Biochemist: The target is an RRM domain-containing protein from the Colletotrichum orchidearum species complex.

Target sequence: MWIRNLPPNVTYNSLLGSIRGMGRVYATHINPPDEAKGHKTAAAKLVFFDLDAAQRFYSMASNPARRFIVQGMVAVVQHNRIKSEACDPGGNLSRALNIKGHPSFVNRRSLLGWFGEFFQYNLDEVVTIMHNEEMGEVRVLFGSYRSQAQAAYMALVRSHPPGQPGSLVWSVRYDHDPCA

Starting minibinder: RKKYTREELKAKAKEFVKESKAAGKPIIFQNFAKFLFGEDYDFDDDFDLDLFFLLFDAMKALR

Modelled complex:
């Protein structure tokens, strides 16, 4: 799906924070205003895991009585001609991760710094759920599942596999996408 | 897309790290994928989980 007429200062947090009750977001990419063409607004590509979620979002945004509003601006949603099949139907894959472990590793700064050593990502939000002397618990919301939360999940599992006694440094699970 | 063996990936990863340090370029997965498959490689559109595992393991061993 293509979204136009977004605020020039739109963020993944403000865009995705405006999407509720639709479905899990598979991928998101924000394009800044094209100054060469005199454009004053941003645009974004948005892909849901489920076709039904994409249809609900399009119907809501195309309804003159509803509208899709981001930072006070009414966005324009265009349906892509090519529809993909449902990805992970009924599954728990998500752009959100819940990460638990020792607070020296499982905190905002260390996790984001460590992910940045291996791949590029876009950030929606990081929520510190718990941070004390014994445990860190952090929720990381990426802009996308594809290549972002997916890559972070695999990097965490590959380095410190969950469920190994005596060697466990962290655990990770996919968490609820607020857009769902 | 060109296929590589695991040993070829290890050799390419060493070459990539050396060239990236000399050029002052970031040593990240997206840049390694472009090194292997060309500058038009789209990490978001061409992402392959098995390839990510192979590249991640190769890069991690060299860090």
């Amino acid at each position: 799906m293509w979204i136009r007429n977004l605020p020039p200062n739109v963020t993944y947090n403000s865009l995705l924070g405006s999407i509720r009750g639709m479905g899990r977001v598979y991928a998101t990419h924000i394009n800044p205003p094209d100054e060469a063409k005199g454009h004053k607004t941003a645009a974004a590509k948005l892909v849901f895991f489920d076709l039904d979620a994409a249809q609900r979002f399009y119907s809501m945004a195309s309804n003159p009585a509803r509208r899709f509003i981001v930072q006070g601006m009414v966005a324009v949603v265009q349906h892509n001609r090519i529809k993909s099949e449902a990805c992970d139907p009924g599954g728990n894959l998500s752009r959100a991760l819940n990460i638990k472990g020792h607070p020296s590793f499982v905190n905002r700064r260390s996790l984001l710094g460590w992910f940045g050593e291996f791949f590029q990502y876009n950030l929606d939000e990081v929520v510190t759920i718990m941070h004390n002397e014994e445990m860190g618990e952090v929720r990381v919301l990426f802009g996308s599942y594809r290549s972002q939360a997916q890559a972070a999940y695999m990097a965490l599992v590959r380095s410190h596999p969950p469920g190994q006694p005596g060697s466990l440094v962290w655990s990770v699970r996919y968490d609820h996408d607020p857009c769902a | 897309r060109k296929k590589y063996t695991r040993e070829e990936l290890k050799a390419k990863a060493k070459e990539f790290v050396k060239e990236s340090k000399a050029a002052g370029k970031p040593i990240i997965f997206q840049n390694f994928a472009k090194f292997l498959f060309g500058e038009d490689y789209d990490f978001d559109d061409d992402f392959d989980l098995d390839l990510f595992f192979l590249l991640f393991d190769a890069m991690k061993a060299l860090r």

Structural biologist: Every structure and outcome here is computed, and none is measured.

Biochemist: What does D46R do in the binder?

Structural biologist: It is predicted to be neutral. Loop residue D46 only grazes target R146, and arginine finds no steady partner, so this side chain seems to matter little. The starting design remains the current lead.

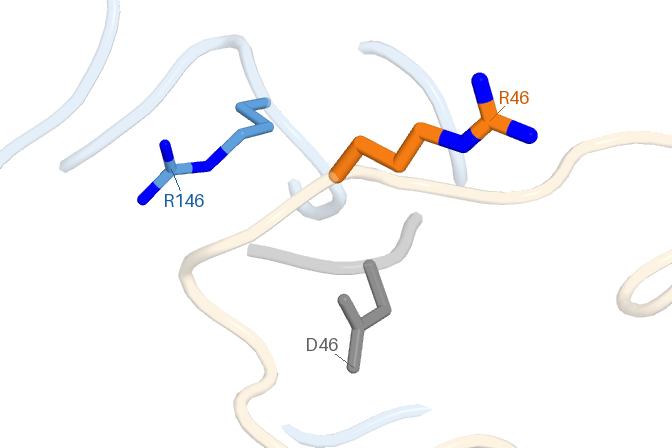
D46R is shown near target R146, with the old side chain gray, the new one orange and target residues blue. Here and below, any dashes link polar atoms that lie close in one sampled model; only those that persist from model to model count as bonds in the text.

Biochemist: And F29I, in helix 2?

Structural biologist: Predicted affinity increases, making this mutant the current lead. Position 29 keeps its backbone hydrogen bond to target F118, and isoleucine adds packing against that ring, as does binder K60. The smaller, branched side chain probably fits better there.

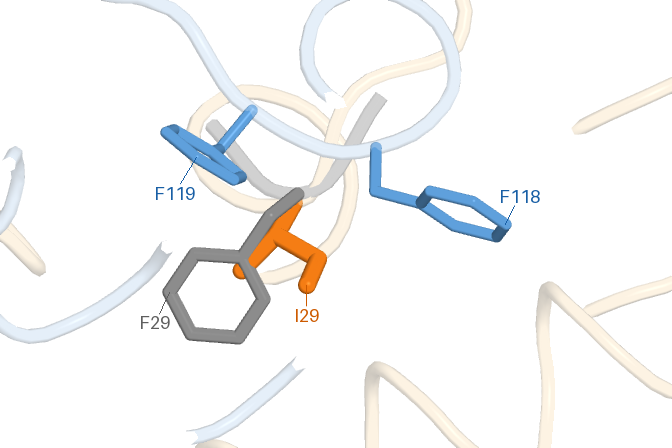
F29I is shown with target F118 and F119.

Biochemist: What about F43Y+F47N+F52W?

Structural biologist: The modelled interface deteriorates sharply. Binder loop residue 47 trades packing on target S147, Q150 and A151 for a hydrogen bond to Q150. W52 keeps its predecessor's partners, while Y43 has none that persist. Lost nonpolar contact may be responsible, but no mutation is isolated.

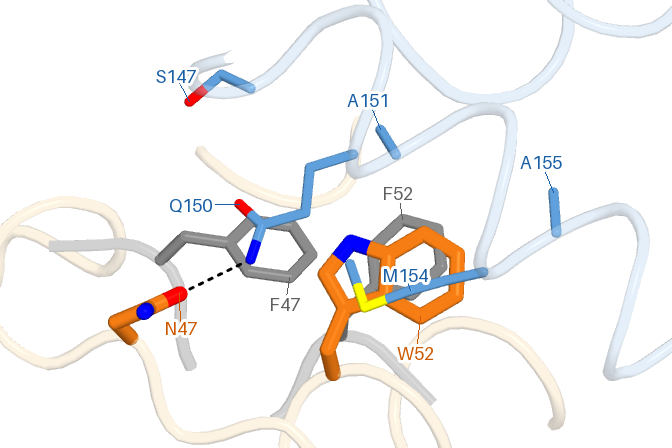
F52W and F47N are shown with target S147, Q150, A151, M154 and A155.

Biochemist: How does F56I+D57E fare, in helix 3?

Structural biologist: It is predicted to impair binding. Binder F56 spans target W114, F118, A155, R158 and S159, whereas the smaller isoleucine reaches only F118 and A155. E57 retains the salt bridge to R158, though either mutation could contribute.

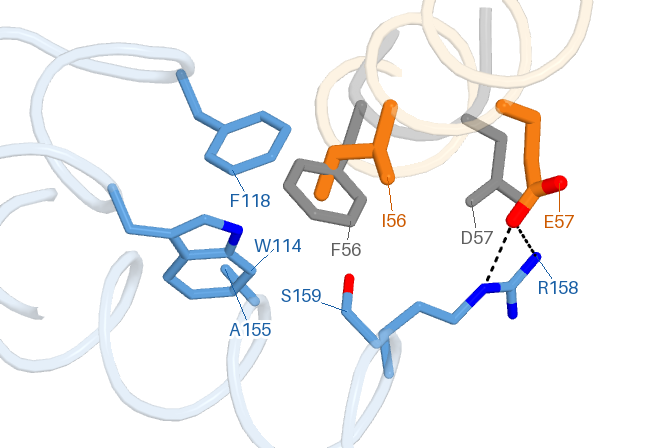
F56I and D57E are shown with target W114, F118, A155, R158 and S159.

Biochemist: What happens with D44K?

Structural biologist: Predicted affinity decreases. The binder loop's backbone still hydrogen-bonds to target R146, but residue 44 stops packing on S147. A positive charge may also be unwelcome near that arginine.

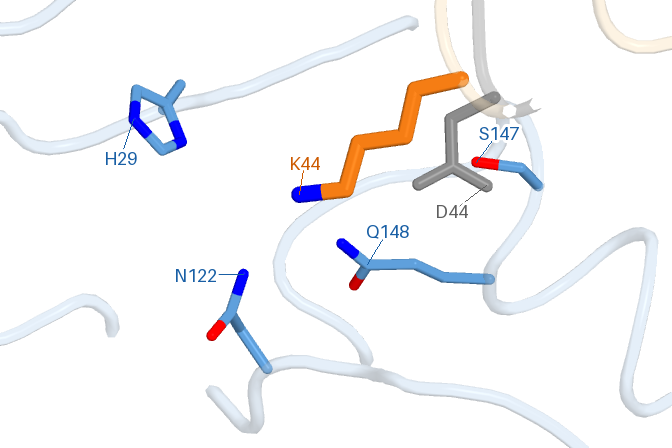
D44K is shown with target H29, N122, S147 and Q148.

Biochemist: And Q30W+R63Y?

Structural biologist: The pair is predicted to be strongly deleterious, with no reliable placement of the binder. In the current lead, Q30 rests on target F119 and Q120 and hydrogen-bonds to the latter's backbone. The binder's terminal R63 forms a salt bridge with target E117, which tyrosine cannot reproduce.

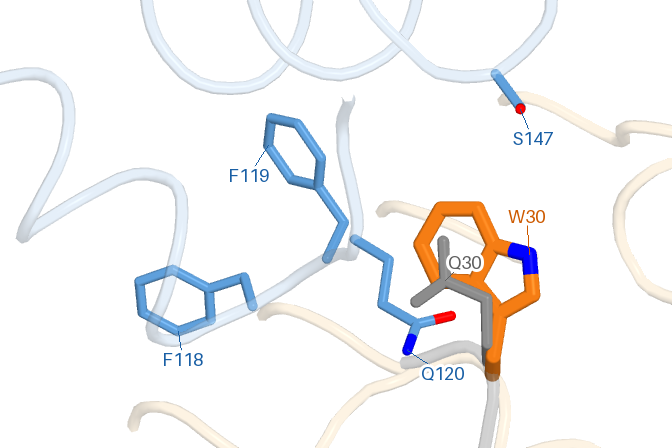
Q30W is shown with target F118, F119, Q120 and S147.

Biochemist: What does L49M+F52T+K60S do to helix 3?

Structural biologist: It is predicted to diminish binding greatly, leaving the pose uncertain. Binder L49 and F52 normally cover target M154, with F52 also on A151 and A155, while K60 meets F118 and S159. Small polar replacements at 52 and 60 plausibly leave that surface uncovered.

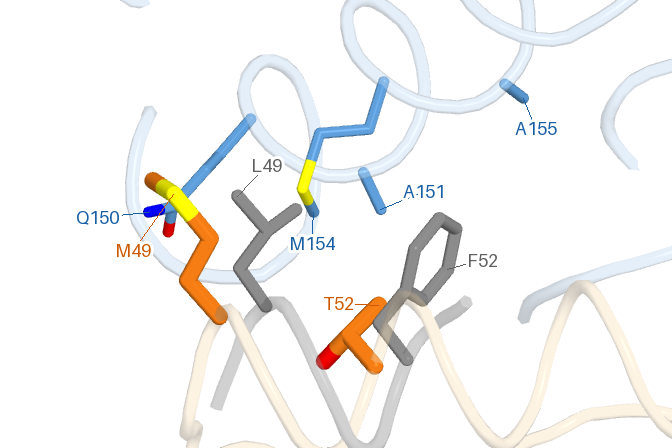
F52T and L49M are shown with target Q150, A151, M154 and A155.

Biochemist: What about D57E alone?

Structural biologist: The modelled interface deteriorates. This time glutamate scarcely reaches target R158, and binder F47, F52 and F56 each lose some packing. With charge unchanged, the extra length presumably matters. The earlier double mutant's decline therefore cannot be assigned to F56I alone.

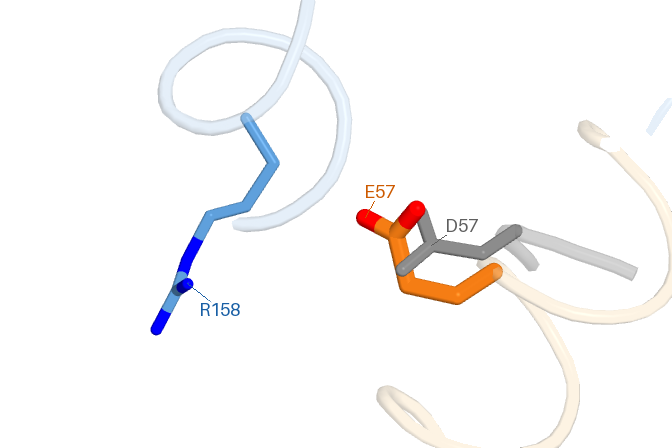
D57E is shown with target R158.

Biochemist: And I29Q+F47I+M59K?

Structural biologist: Predicted affinity decreases steeply, and no dependable binding mode emerges. In the binder, I29 packs against target F118 and M59 brushes it, so polar replacements may suit that ring poorly. The mutant also gives up F47's ring over target S147, Q150 and A151.

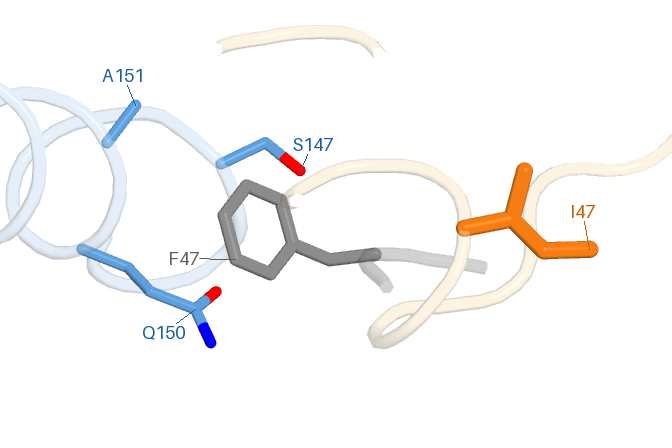
F47I is shown with target S147, Q150 and A151, with the mutant laid onto the earlier design's pose.

Biochemist: How does F47Y+L49A compare?

Structural biologist: It is predicted to impair binding severely. Binder Y47 keeps target S147 and Q150 but loses A151, and A49 still touches M154. The added hydroxyl or the shortened side chain could matter, but these modest contact changes don't explain so large an effect.

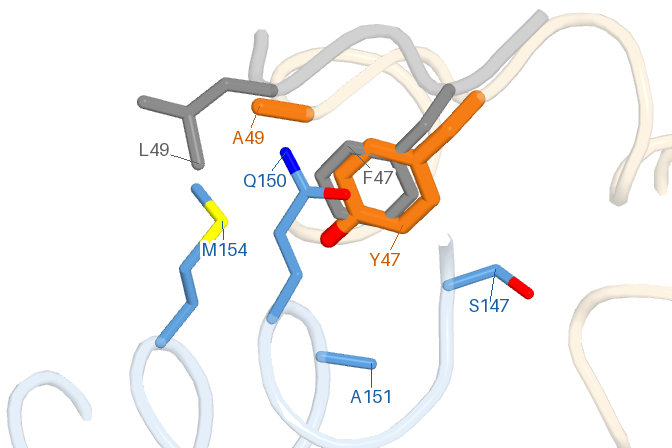
F47Y and L49A are shown with target S147, Q150, A151 and M154.

Biochemist: What about F52L+F53Y?

Structural biologist: The modelled interface deteriorates drastically, and the binder's position becomes unclear. Both phenylalanines lie on target M154, with F53 also against R158. Shrinking one and hydroxylating the other may spoil a close fit.

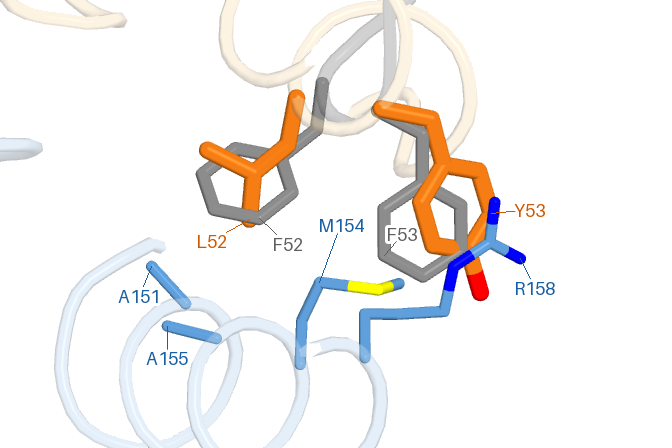
F52L and F53Y are shown with target A151, M154, A155 and R158.

Biochemist: And L49N+M59I?

Structural biologist: This pair is predicted to boost binding greatly and becomes the current lead. Binder N49 keeps leucine's contact with target M154 and adds a hydrogen bond to Q150, amide suiting amide. I59 packs on target F118, which methionine only skimmed, and binder F47 now reaches M154. Either mutation could account for the gain.

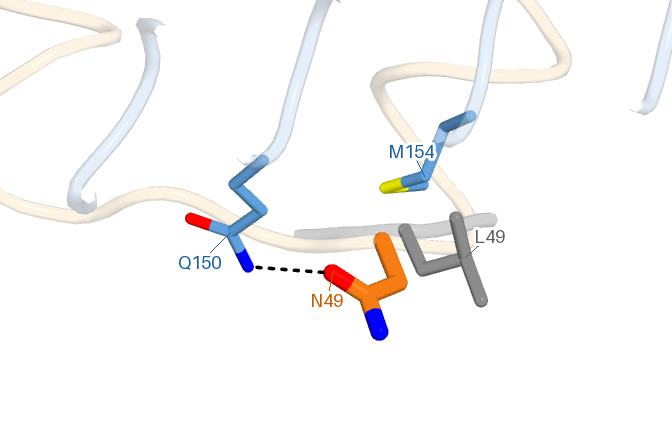
L49N is shown with target Q150 and M154.

Biochemist: What does F47M do?

Structural biologist: It is predicted to be deleterious. Methionine loses the ring's packing on target S147, Q150, A151 and M154, making only a backbone hydrogen bond to R146. Binder D45 also loses its salt bridge to R146, suggesting that the ring helps position this loop.

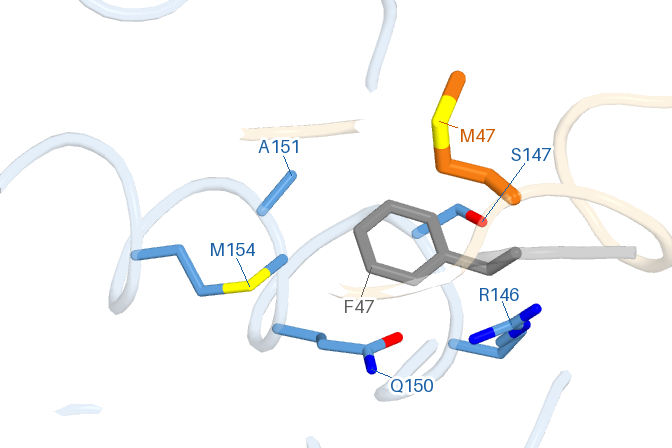
F47M is shown with target R146, S147, Q150, A151 and M154.

Biochemist: What happens with I28V+I29W+Q30V?

Structural biologist: Predicted affinity decreases dramatically, with no trustworthy pose. This binder stretch normally lies along target F118, F119 and Q120. Reshaping three consecutive side chains may disturb the backbone hydrogen bond from position 29 to F118.

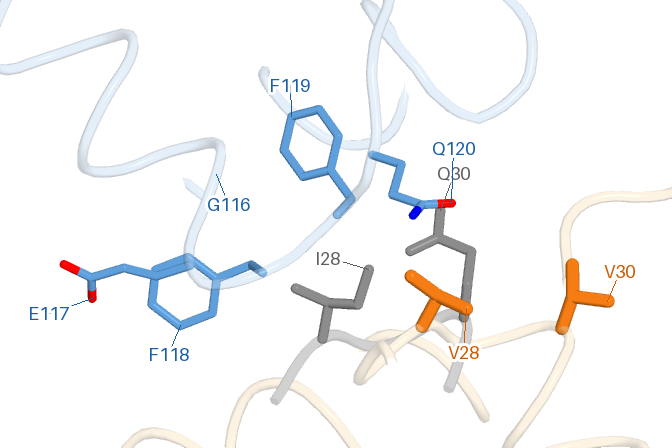
I28V and Q30V are shown with target G116, E117, F118, F119 and Q120.

Biochemist: And I29F+F52R+F56M?

Structural biologist: It is predicted to diminish binding heavily, and the docking is unresolved. The mutant reverses F29I, removes binder F56's broad ring and puts a charge where F52 covers target A151, M154 and A155. That nonpolar patch probably suits arginine poorly, though the effects are inseparable.

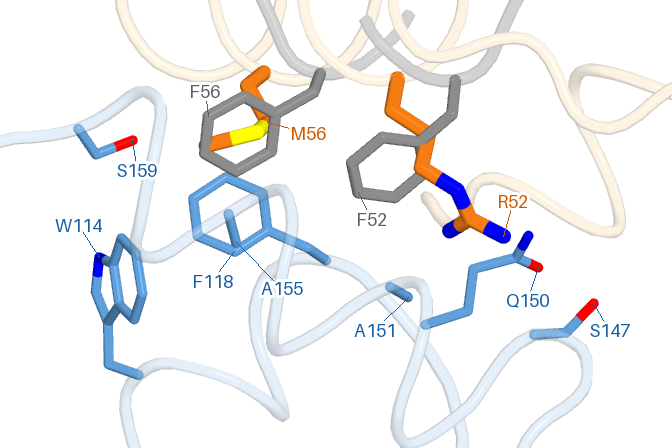
F56M and F52R are shown with target W114, F118, S147, Q150, A151, A155 and S159.

Biochemist: How about Q30Y+D44P+D45N?

Structural biologist: The modelled interface deteriorates badly. Binder Y30 still packs on target F119 and Q120, but its hydrogen bond moves to S147's backbone. P44 loses the hydrogen bonds to target R146 and S147, and N45 offers R146 a hydrogen bond instead of a salt bridge. Removing both acids may loosen the loop's hold.

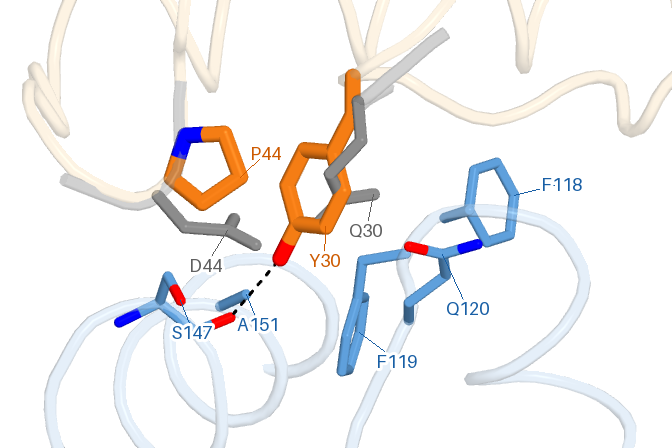
Q30Y and D44P are shown with target F118, F119, Q120, S147 and A151.

Biochemist: And V17K+Q30P+D45E?

Structural biologist: It is predicted to improve binding and becomes the current lead. Binder E45 preserves the salt bridge to target R146, and I29 regains packing on F118. However, P30 gives up glutamine's hold on target F119 and Q120, and binder R6 approaches the like-charged R158. Position 17, in helix 1, has no lasting target contact either way. The contacts don't readily explain the gain.

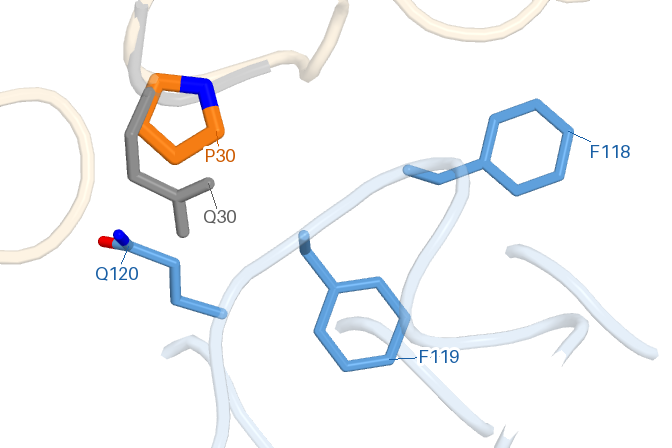
Q30P is shown with target F118, F119 and Q120.

Biochemist: Which design is best overall?

Structural biologist: That mutant, which carries V17K+F29I+Q30P+D45E+L49N+M59I. It is predicted to bind far better than the starting design, with a confidently modelled interface.

Final sequence: RKKYTREELKAKAKEFKKESKAAGKPIIIPNFAKFLFGEDYDFDEDFDNDLFFLLFDAIKALR

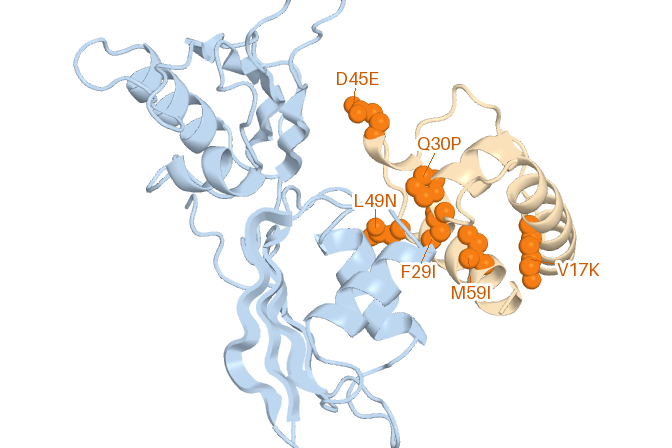
The final complex is shown with the target pale blue, the binder pale orange and side chains differing from the start as orange spheres.

Biochemist: What does this target want from a binder?

Structural biologist: The predictions favor phenylalanines at binder positions 47, 52, 53 and 56, covering the target helix from Q150 to S159, although only F47 is tested alone. Around target F118, they favor isoleucines at 28, 29 and 59, with the backbone hydrogen bond from 29 intact.

Polar partners border this core. The favored design has binder D44 and an acid at 45 beside target R146, N49 at Q150, the short D57 at R158, K60 at S159 and R63 at E117. Position 30 can do without its hydrogen bond, at least in the combination containing proline.

The predictions argue against lysine at 44, methionine at 47 and glutamate at 57. Less certainly, because the mutations come in groups, they also discourage bulky aromatics at 30 and shrinking or adding polarity to the core phenylalanines.